# A helical minibinder on a bacterial HEPN domain

The starting design is a 66-residue minibinder that lays its first and third helices, and loops between them, against a largely helical surface of a bacterial HEPN domain-containing protein. Everything said here about structure and binding is computed, and none of it is measured.

Target sequence: MNLTIKGRKRIYLLRTLLEIPKYFLLETKMTYEEFLEESLSKGLLRRQKSDLRAVEKLILRARKDLKTAKANINIDEGIAYTVAYLAMLHAARAFILLKGFRPADGYQHKTVVEFMSHFLGKEFKVIVEQFDRMRRKRNIFTYEIDISISKSEASNALDTATRFVNLIKDIIQKGNPQMEFKF

Starting design: QEEDEDDLTPEEREFFRDLLRIDGPDPEEAAARGLPPSAAELPPPGSPRYRAVLALFRAALRRADQ

The predicted pose of the binder on its target:
Amino acid sequence: MNLTIKGRKRIYLLRTLLEIPKYFLLETKMTYEEFLEESLSKGLLRRQKSDLRAVEKLILRARKDLKTAKANINIDEGIAYTVAYLAMLHAARAFILLKGFRPADGYQHKTVVEFMSHFLGKEFKVIVEQFDRMRRKRNIFTYEIDISISKSEASNALDTATRFVNLIKDIIQKGNPQMEFKF
Amino acid sequence: QEEDEDDLTPEEREFFRDLLRIDGPDPEEAAARGLPPSAAELPPPGSPRYRAVLALFRAALRRADQ
Repeated sequence: MNLTIKGRKRIYLLRTLLEIPKYFLLETKMTYEEFLEESLSKGLLRRQKSDLRAVEKLILRARKDLKTAKANINIDEGIAYTVAYLAMLHAARAFILLKGFRPADGYQHKTVVEFMSHFLGKEFKVIVEQFDRMRRKRNIFTYEIDISISKSEASNALDTATRFVNLIKDIIQKGNPQMEFKF
Repeated sequence: QEEDEDDLTPEEREFFRDLLRIDGPDPEEAAARGLPPSAAELPPPGSPRYRAVLALFRAALRRADQ
């Protein structure tokens, strides 16, 4: 490592890495370490001591959200869609808390999706992209009441949310075998 | 009173506020439109969105109790 203590050289090296990564990010993804450093420095993410009880409560909350979404699927597709999305959000927040972080107020939804994209690995790219699409559509829908959600869209959203919550629960359990919860 | 969140439990109120919240535009989208970056918004009590979402939220809770 060439970071001898010349504060100007260390800062220059860090700036060079950050400036060059703009091209690098167009060709390769930002590392999770770079994402964390930037998100923390911008105040989008905060460090939070992990609490397994709080993690479990968020997963159980996500399960309750799925029940609520299912209860509304044939009555109000927009609400069912939005609540299915919130189940995913709460499960993702459980994962983020397990990793020792929380999203800062005002940036929760976007930051949560970006966190998941960096930390779940490439084999989960499709479901994380579905999460992001649902985040954007839910934002538009809940603001513009006249935009409708079809029953097919709501059903697909509930299925996606169910798979995502189960995926997150399984990852958390695999890394923490002392946590045994049933869905 | 059905026009505010005071009769909701703390858990229900948190859920309602999550449903109510509006994200700001993504940074790439804001830049493309020449818009300033913005944080998420929580519509105030009494606004049209607040009332609409609260009414829908209460209906959803009632269905989930079946």

On the binder's first helix, E11 and E14 form salt bridges with target K64 and R61, and D18 hydrogen-bonds to target H90. Binder F15 and L19 gather around target L86. In the following loop, binder D23 and D26 pair with target R135, and D26 also with target K110. Along the third helix, binder R49, L56, R63 and A64 meet target Y143, I79, I75 and T68, respectively.

## The end of the third helix

The replacement A64F is predicted to diminish binding. Binder A64 rests against target T68, whereas the phenylalanine variant cannot be placed reliably on the target. A spot that suits a methyl group may lack room for a ring.

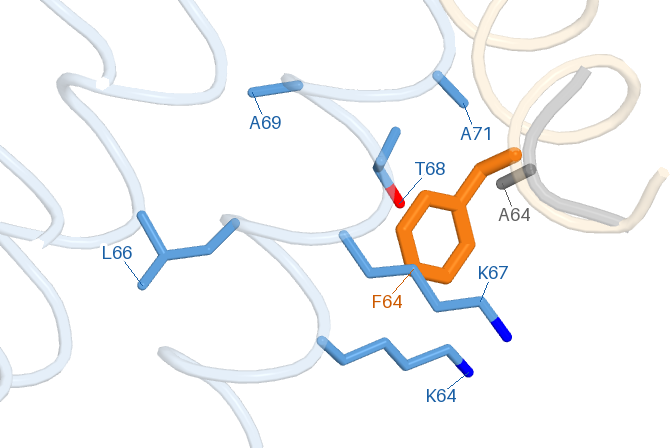
A64F, laid onto the earlier pose near target K67, T68 and A71, with the old side chain gray, the new one orange and target residues blue. These views use one predicted model apiece and draw its polar contacts as dashes; the text follows the consensus of the predictions, so the two can differ.

R63V is a poorer predicted binder than the starting design. Binder R63 lies along target N72 and I75, and with valine the complex has no dependable arrangement. The short, branched side chain probably cannot reproduce arginine's reach or polar tip.

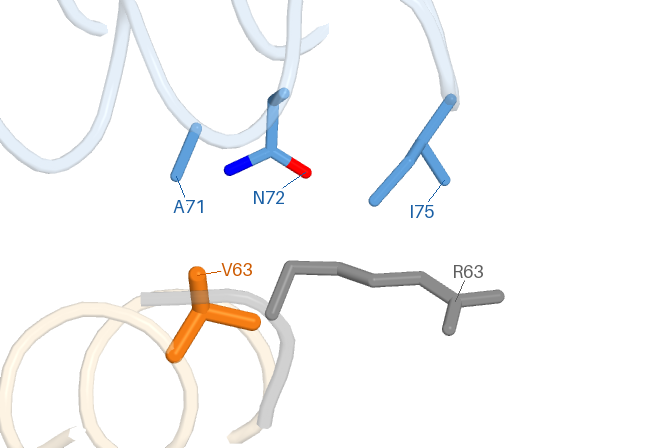
R63V beside target A71, N72 and I75.

The variant F15W+D23E+R63F is predicted to diminish binding. Originally, binder F15 sits against target D65, V83 and L86, binder D23 meets target H109 and R135, and binder R63 covers target N72 and I75. The new placement is uncertain, and the loss cannot be assigned to any one replacement.

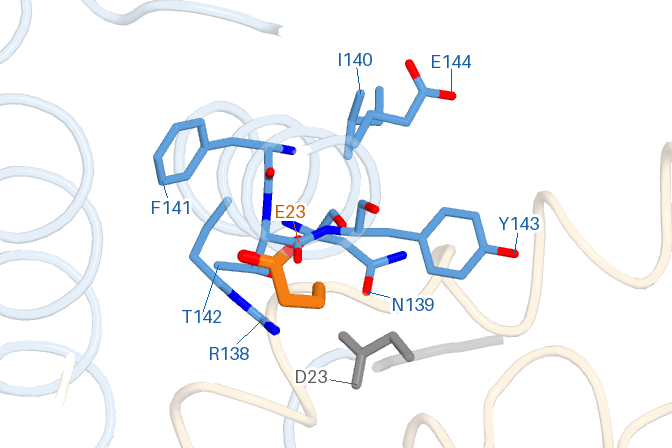
D23E, laid onto the earlier pose, with target R138, N139, T142 and Y143.

## The first helix and the surface around target L86

D18W makes a poorer predicted binder. The binder's aspartate hydrogen-bonds to target H90, while the tryptophan variant finds no convincing fit. An indole may be too bulky for this position.

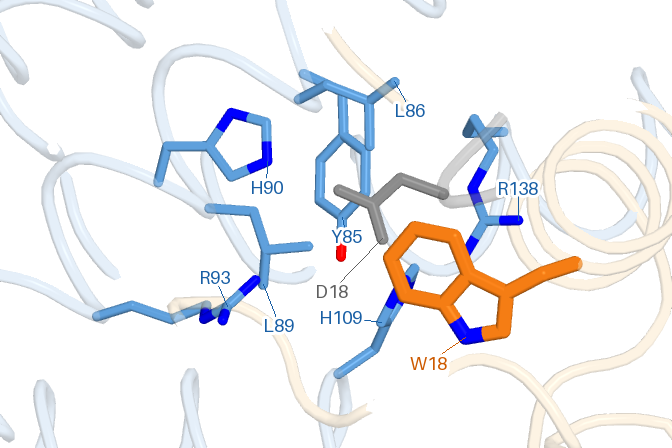
D18W, laid onto the earlier pose, among target L86, L89, H90, R93 and H109.

Together, E14A+F15M+A52Q are predicted to diminish binding. They remove the binder charge that pairs with target R61 and the ring beside target V83 and L86, and enlarge an alanine that only grazes target I145. Losing the salt bridge is a plausible cost, but no trustworthy model of the new contacts emerges.

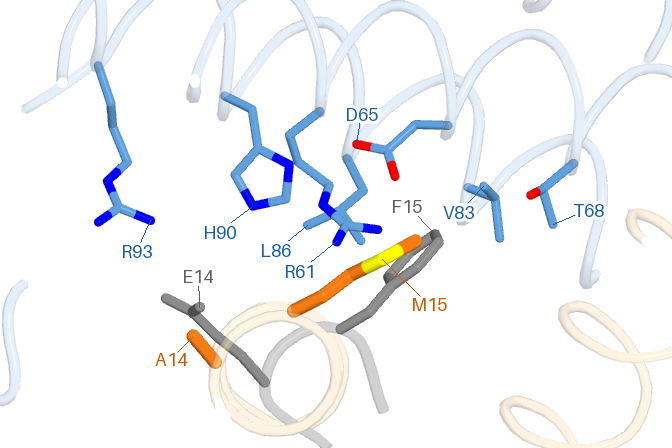
F15M and E14A near target R61, D65, V83 and L86.

F15S is predicted to boost binding, and this variant becomes the current lead. Phenylalanine's packing against target D65, V83 and L86 gives way to a serine that only brushes target R61, L86 and H90. The binder shifts, and its E11 settles against target R61. Since the gain comes with less local packing, the ring may have been holding the helix away from a more favorable seat.

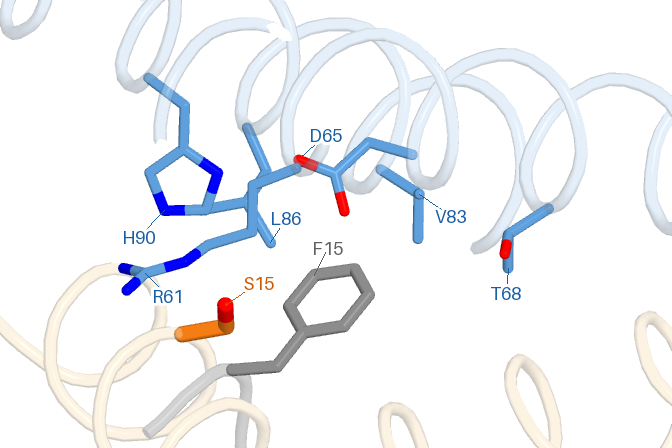
F15S with target R61, D65, V83, L86 and H90.

## Polar contacts on the first and third helices

R63M is a far poorer predicted binder than the current lead. In the lead, binder R63 hydrogen-bonds to target N72 as well as lying against it and I75. With methionine, the binder's position is unresolved. Methionine keeps much of the length but cannot donate that bond, which suggests, as valine does, that a hydrophobic side chain is not enough.

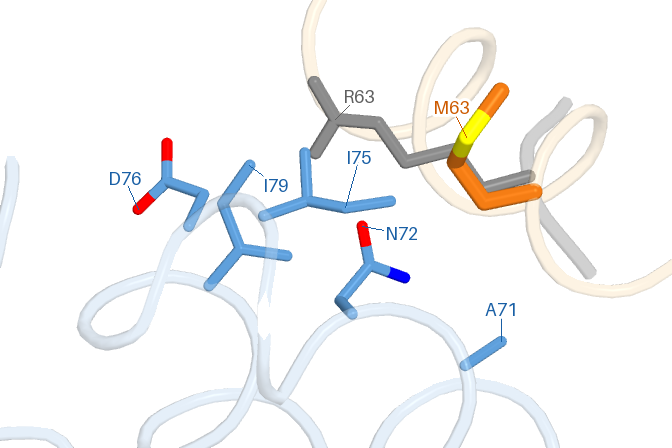
R63M near target N72, I75, D76 and I79.

E11D+E14D+S15Y is predicted to diminish binding. Binder position 11 trades its packing and salt bridge with target R61 for a backbone hydrogen bond to that residue and a bridge to target K57. Binder D14 retains the bridges to target R61 and R93. Binder Y15 lies against target R61, D65, L86 and H90 and hydrogen-bonds to that aspartate. These contacts look reasonable and do not explain the loss, though renewed bulk at position 15 or the shorter acids could contribute.

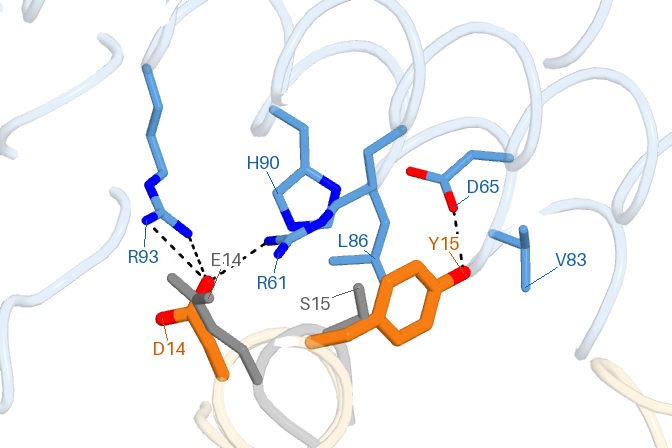
S15Y and E14D with target R61, D65, L86, H90 and R93.

The combination D18E+V53T+F57Q gives a poorer predicted binder. In the current lead, D18 touches target L89, hydrogen-bonds to target H90 and Y107, pairs with target R93 and has a backbone hydrogen bond with target H109. Binder V53 and F57 merely skim target T142 and L86. The variant has no reliable placement, so a disturbed polar network cannot be told apart from an effect on the binder's third helix.

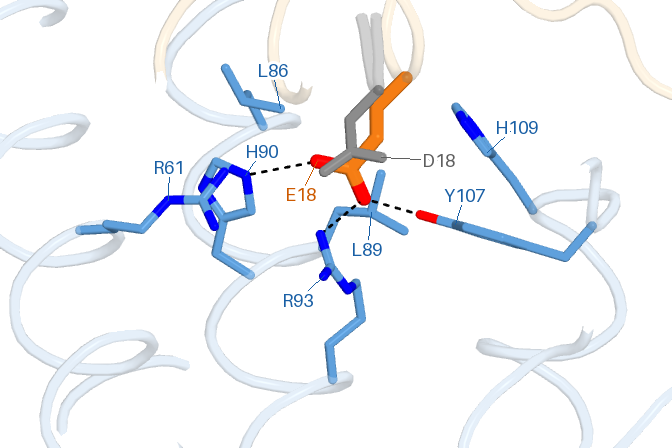
D18E among target L89, H90, R93, Y107 and H109.

D18F is predicted to diminish binding sharply. A phenyl ring cannot replace the aspartate's polar bonds to target H90, R93 and Y107, and the modelled complex becomes uncertain. As with tryptophan, crowding is a possible cause.

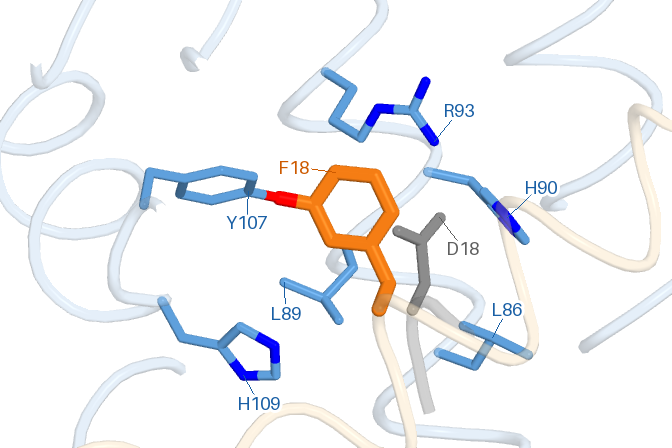
D18F beside target L86, H90, R93 and Y107.

D18T yields a better predicted binder and joins F15S in the current lead. Threonine gives up the aspartate's polar network and rests on target L86. As the binder moves, its I22 gains packing against target Y85 and H109 and a backbone hydrogen bond with target R138. Binder E11 and R21 lose their packing on target R61 and Y107, and binder E14 its bridge to target R93. The charge at position 18 thus appears dispensable, making size the likelier problem with the aromatic replacements.

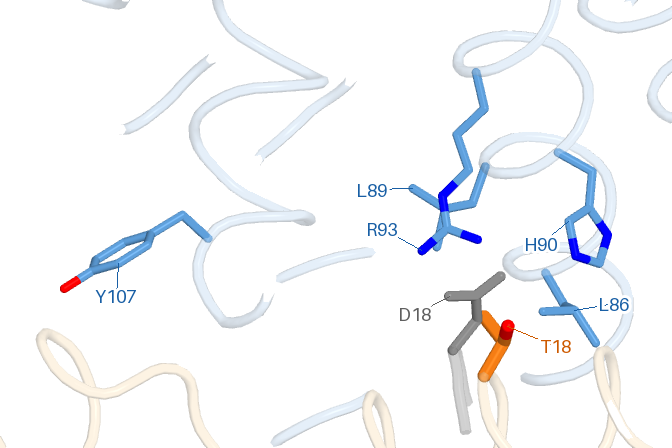
D18T with target L86, L89, H90, R93 and Y107.

## Around the target loops bearing Y107 and Y143

R49Q is predicted to boost binding and is carried forward. Binder R49 lies against target Y143 and hydrogen-bonds to it, whereas glutamine makes only glancing contact with target T142 and Y143. The binder resettles, forming backbone hydrogen bonds from its T18 and L19 to target H109 and R138, and its E11 again leans on target R61. Packing is lost between binder T18 and target L86, and between binder I22 and target Y85 and H109. The benefit may come from this overall rearrangement.

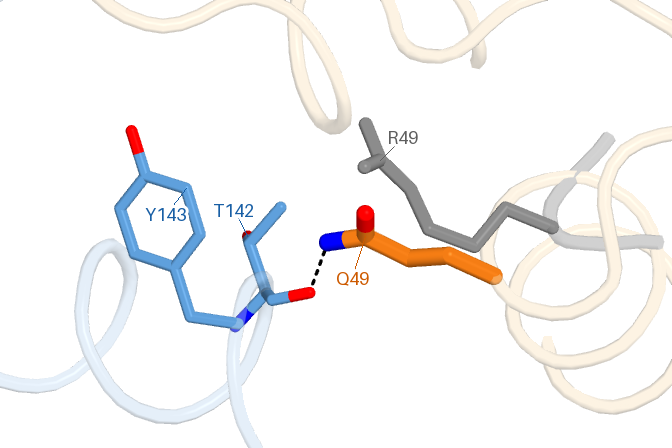
R49Q beside target T142 and Y143.

With P27R, the design is a much poorer predicted binder. P27, in the binder's second helix, nestles against target K42, L44 and Y107, while arginine finds no lasting partner. In the shifted complex, binder E14 and T18 gain bonds to target R93, and T18 returns to target L86. However, binder E11 loses its bridge to target R61, and binder L19 and A60 their packing on target R138 and I79. Proline's compact ring or backbone rigidity may help maintain the orientation.

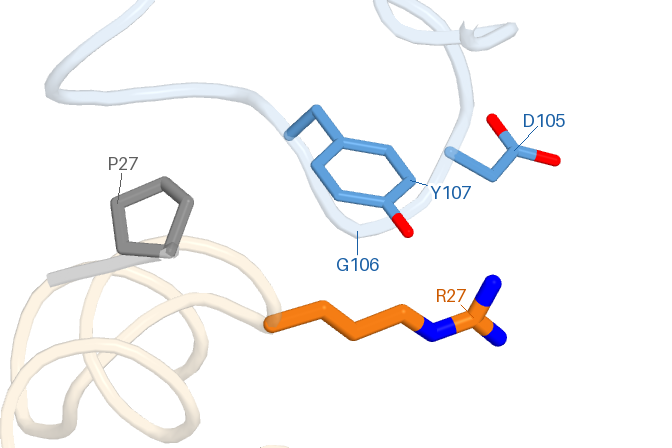
P27R, with the old binder laid onto the new pose, near target D105, G106 and Y107.

L19I+R21Y+L56R is a better predicted binder, and all three replacements enter the current lead. Binder I19 keeps the contact with target T82 and the backbone bond with target R138, but transfers packing from that arginine to target L86. Binder Y21 retains a backbone bond with target R138 and loses the one with target H109. It now covers target G106 and H109 and hydrogen-bonds to the glycine's backbone.

Binder R56 preserves leucine's contact with target I79 while adding a salt bridge to target D76, a natural use of a hydrocarbon stem with a charged tip. The binder also shifts, with its E11 and E14 gaining bridges to target K57 and R61. No single replacement can be given the credit.

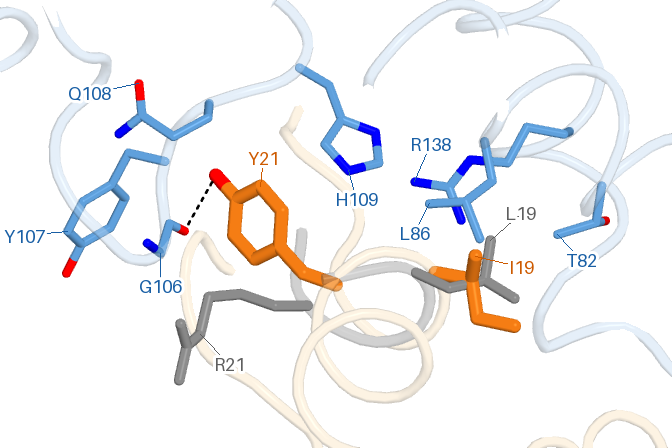
R21Y and L19I with target T82, L86, G106, H109 and R138.

E41Y leaves predicted binding about the same and is not kept. The binder's loop glutamate has no consistent target partner, and tyrosine only just reaches target Y143. Binder L20 and D23 lose hydrogen bonds with target Y143 and K110, and binder I22 its packing on target N139, without an evident net cost.

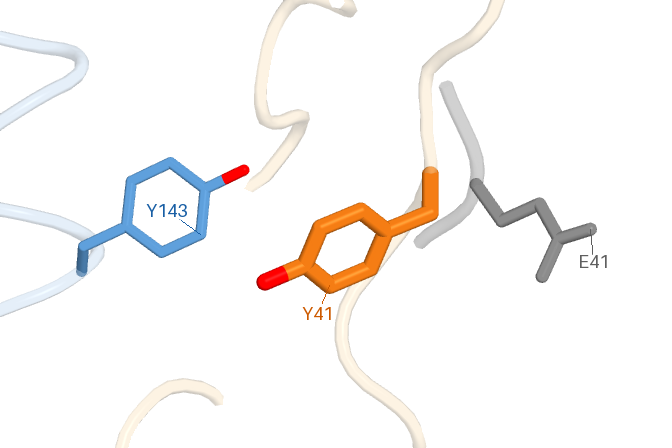
E41Y near target Y143.

## The interface as a whole

The best design carries F15S+D18T+L19I+R21Y+R49Q+L56R. It is a far better predicted binder than the starting design, and its interface is modelled with confidence.

Final design: QEEDEDDLTPEERESFRTILYIDGPDPEEAAARGLPPSAAELPPPGSPQYRAVLARFRAALRRADQ

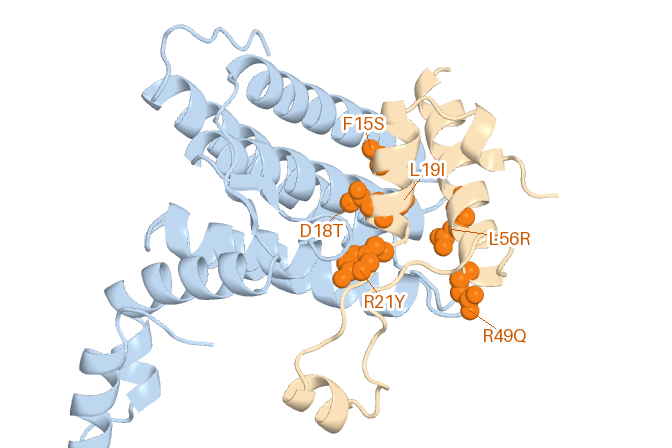
The whole final complex, with the target pale blue, the binder pale orange and side chains that differ from the start as orange spheres.

On the first helix, the predictions favor glutamates at binder positions 11 and 14, facing the basic patch of target K57, R61 and R93. Small hydroxyl-bearing residues suit binder positions 15 and 18: in the final model, serine hydrogen-bonds to target R61 and threonine rests on target L86. An aliphatic residue at binder position 19 covers target T82 and L86.

In the following loop, the favored design combines backbone hydrogen bonds with a tyrosine at position 21 against target G106 and H109, an isoleucine at 22 against target N139, T142 and Y143, and acids at 23 and 26 near target K110 and R135. On the third helix, it has glutamine at 49 beside target Y143, arginine at 56 across target D76 and I79, and arginine at 63 along target N72 and I75. The choices at 19, 21 and 56 are supported only as a group.

The predictions argue against large rings at binder positions 15, 18 and 64, hydrophobic substitutes for binder R63, and arginine in place of binder P27. Overall, they favor compact side chains near target L86, flanked by complementary charges.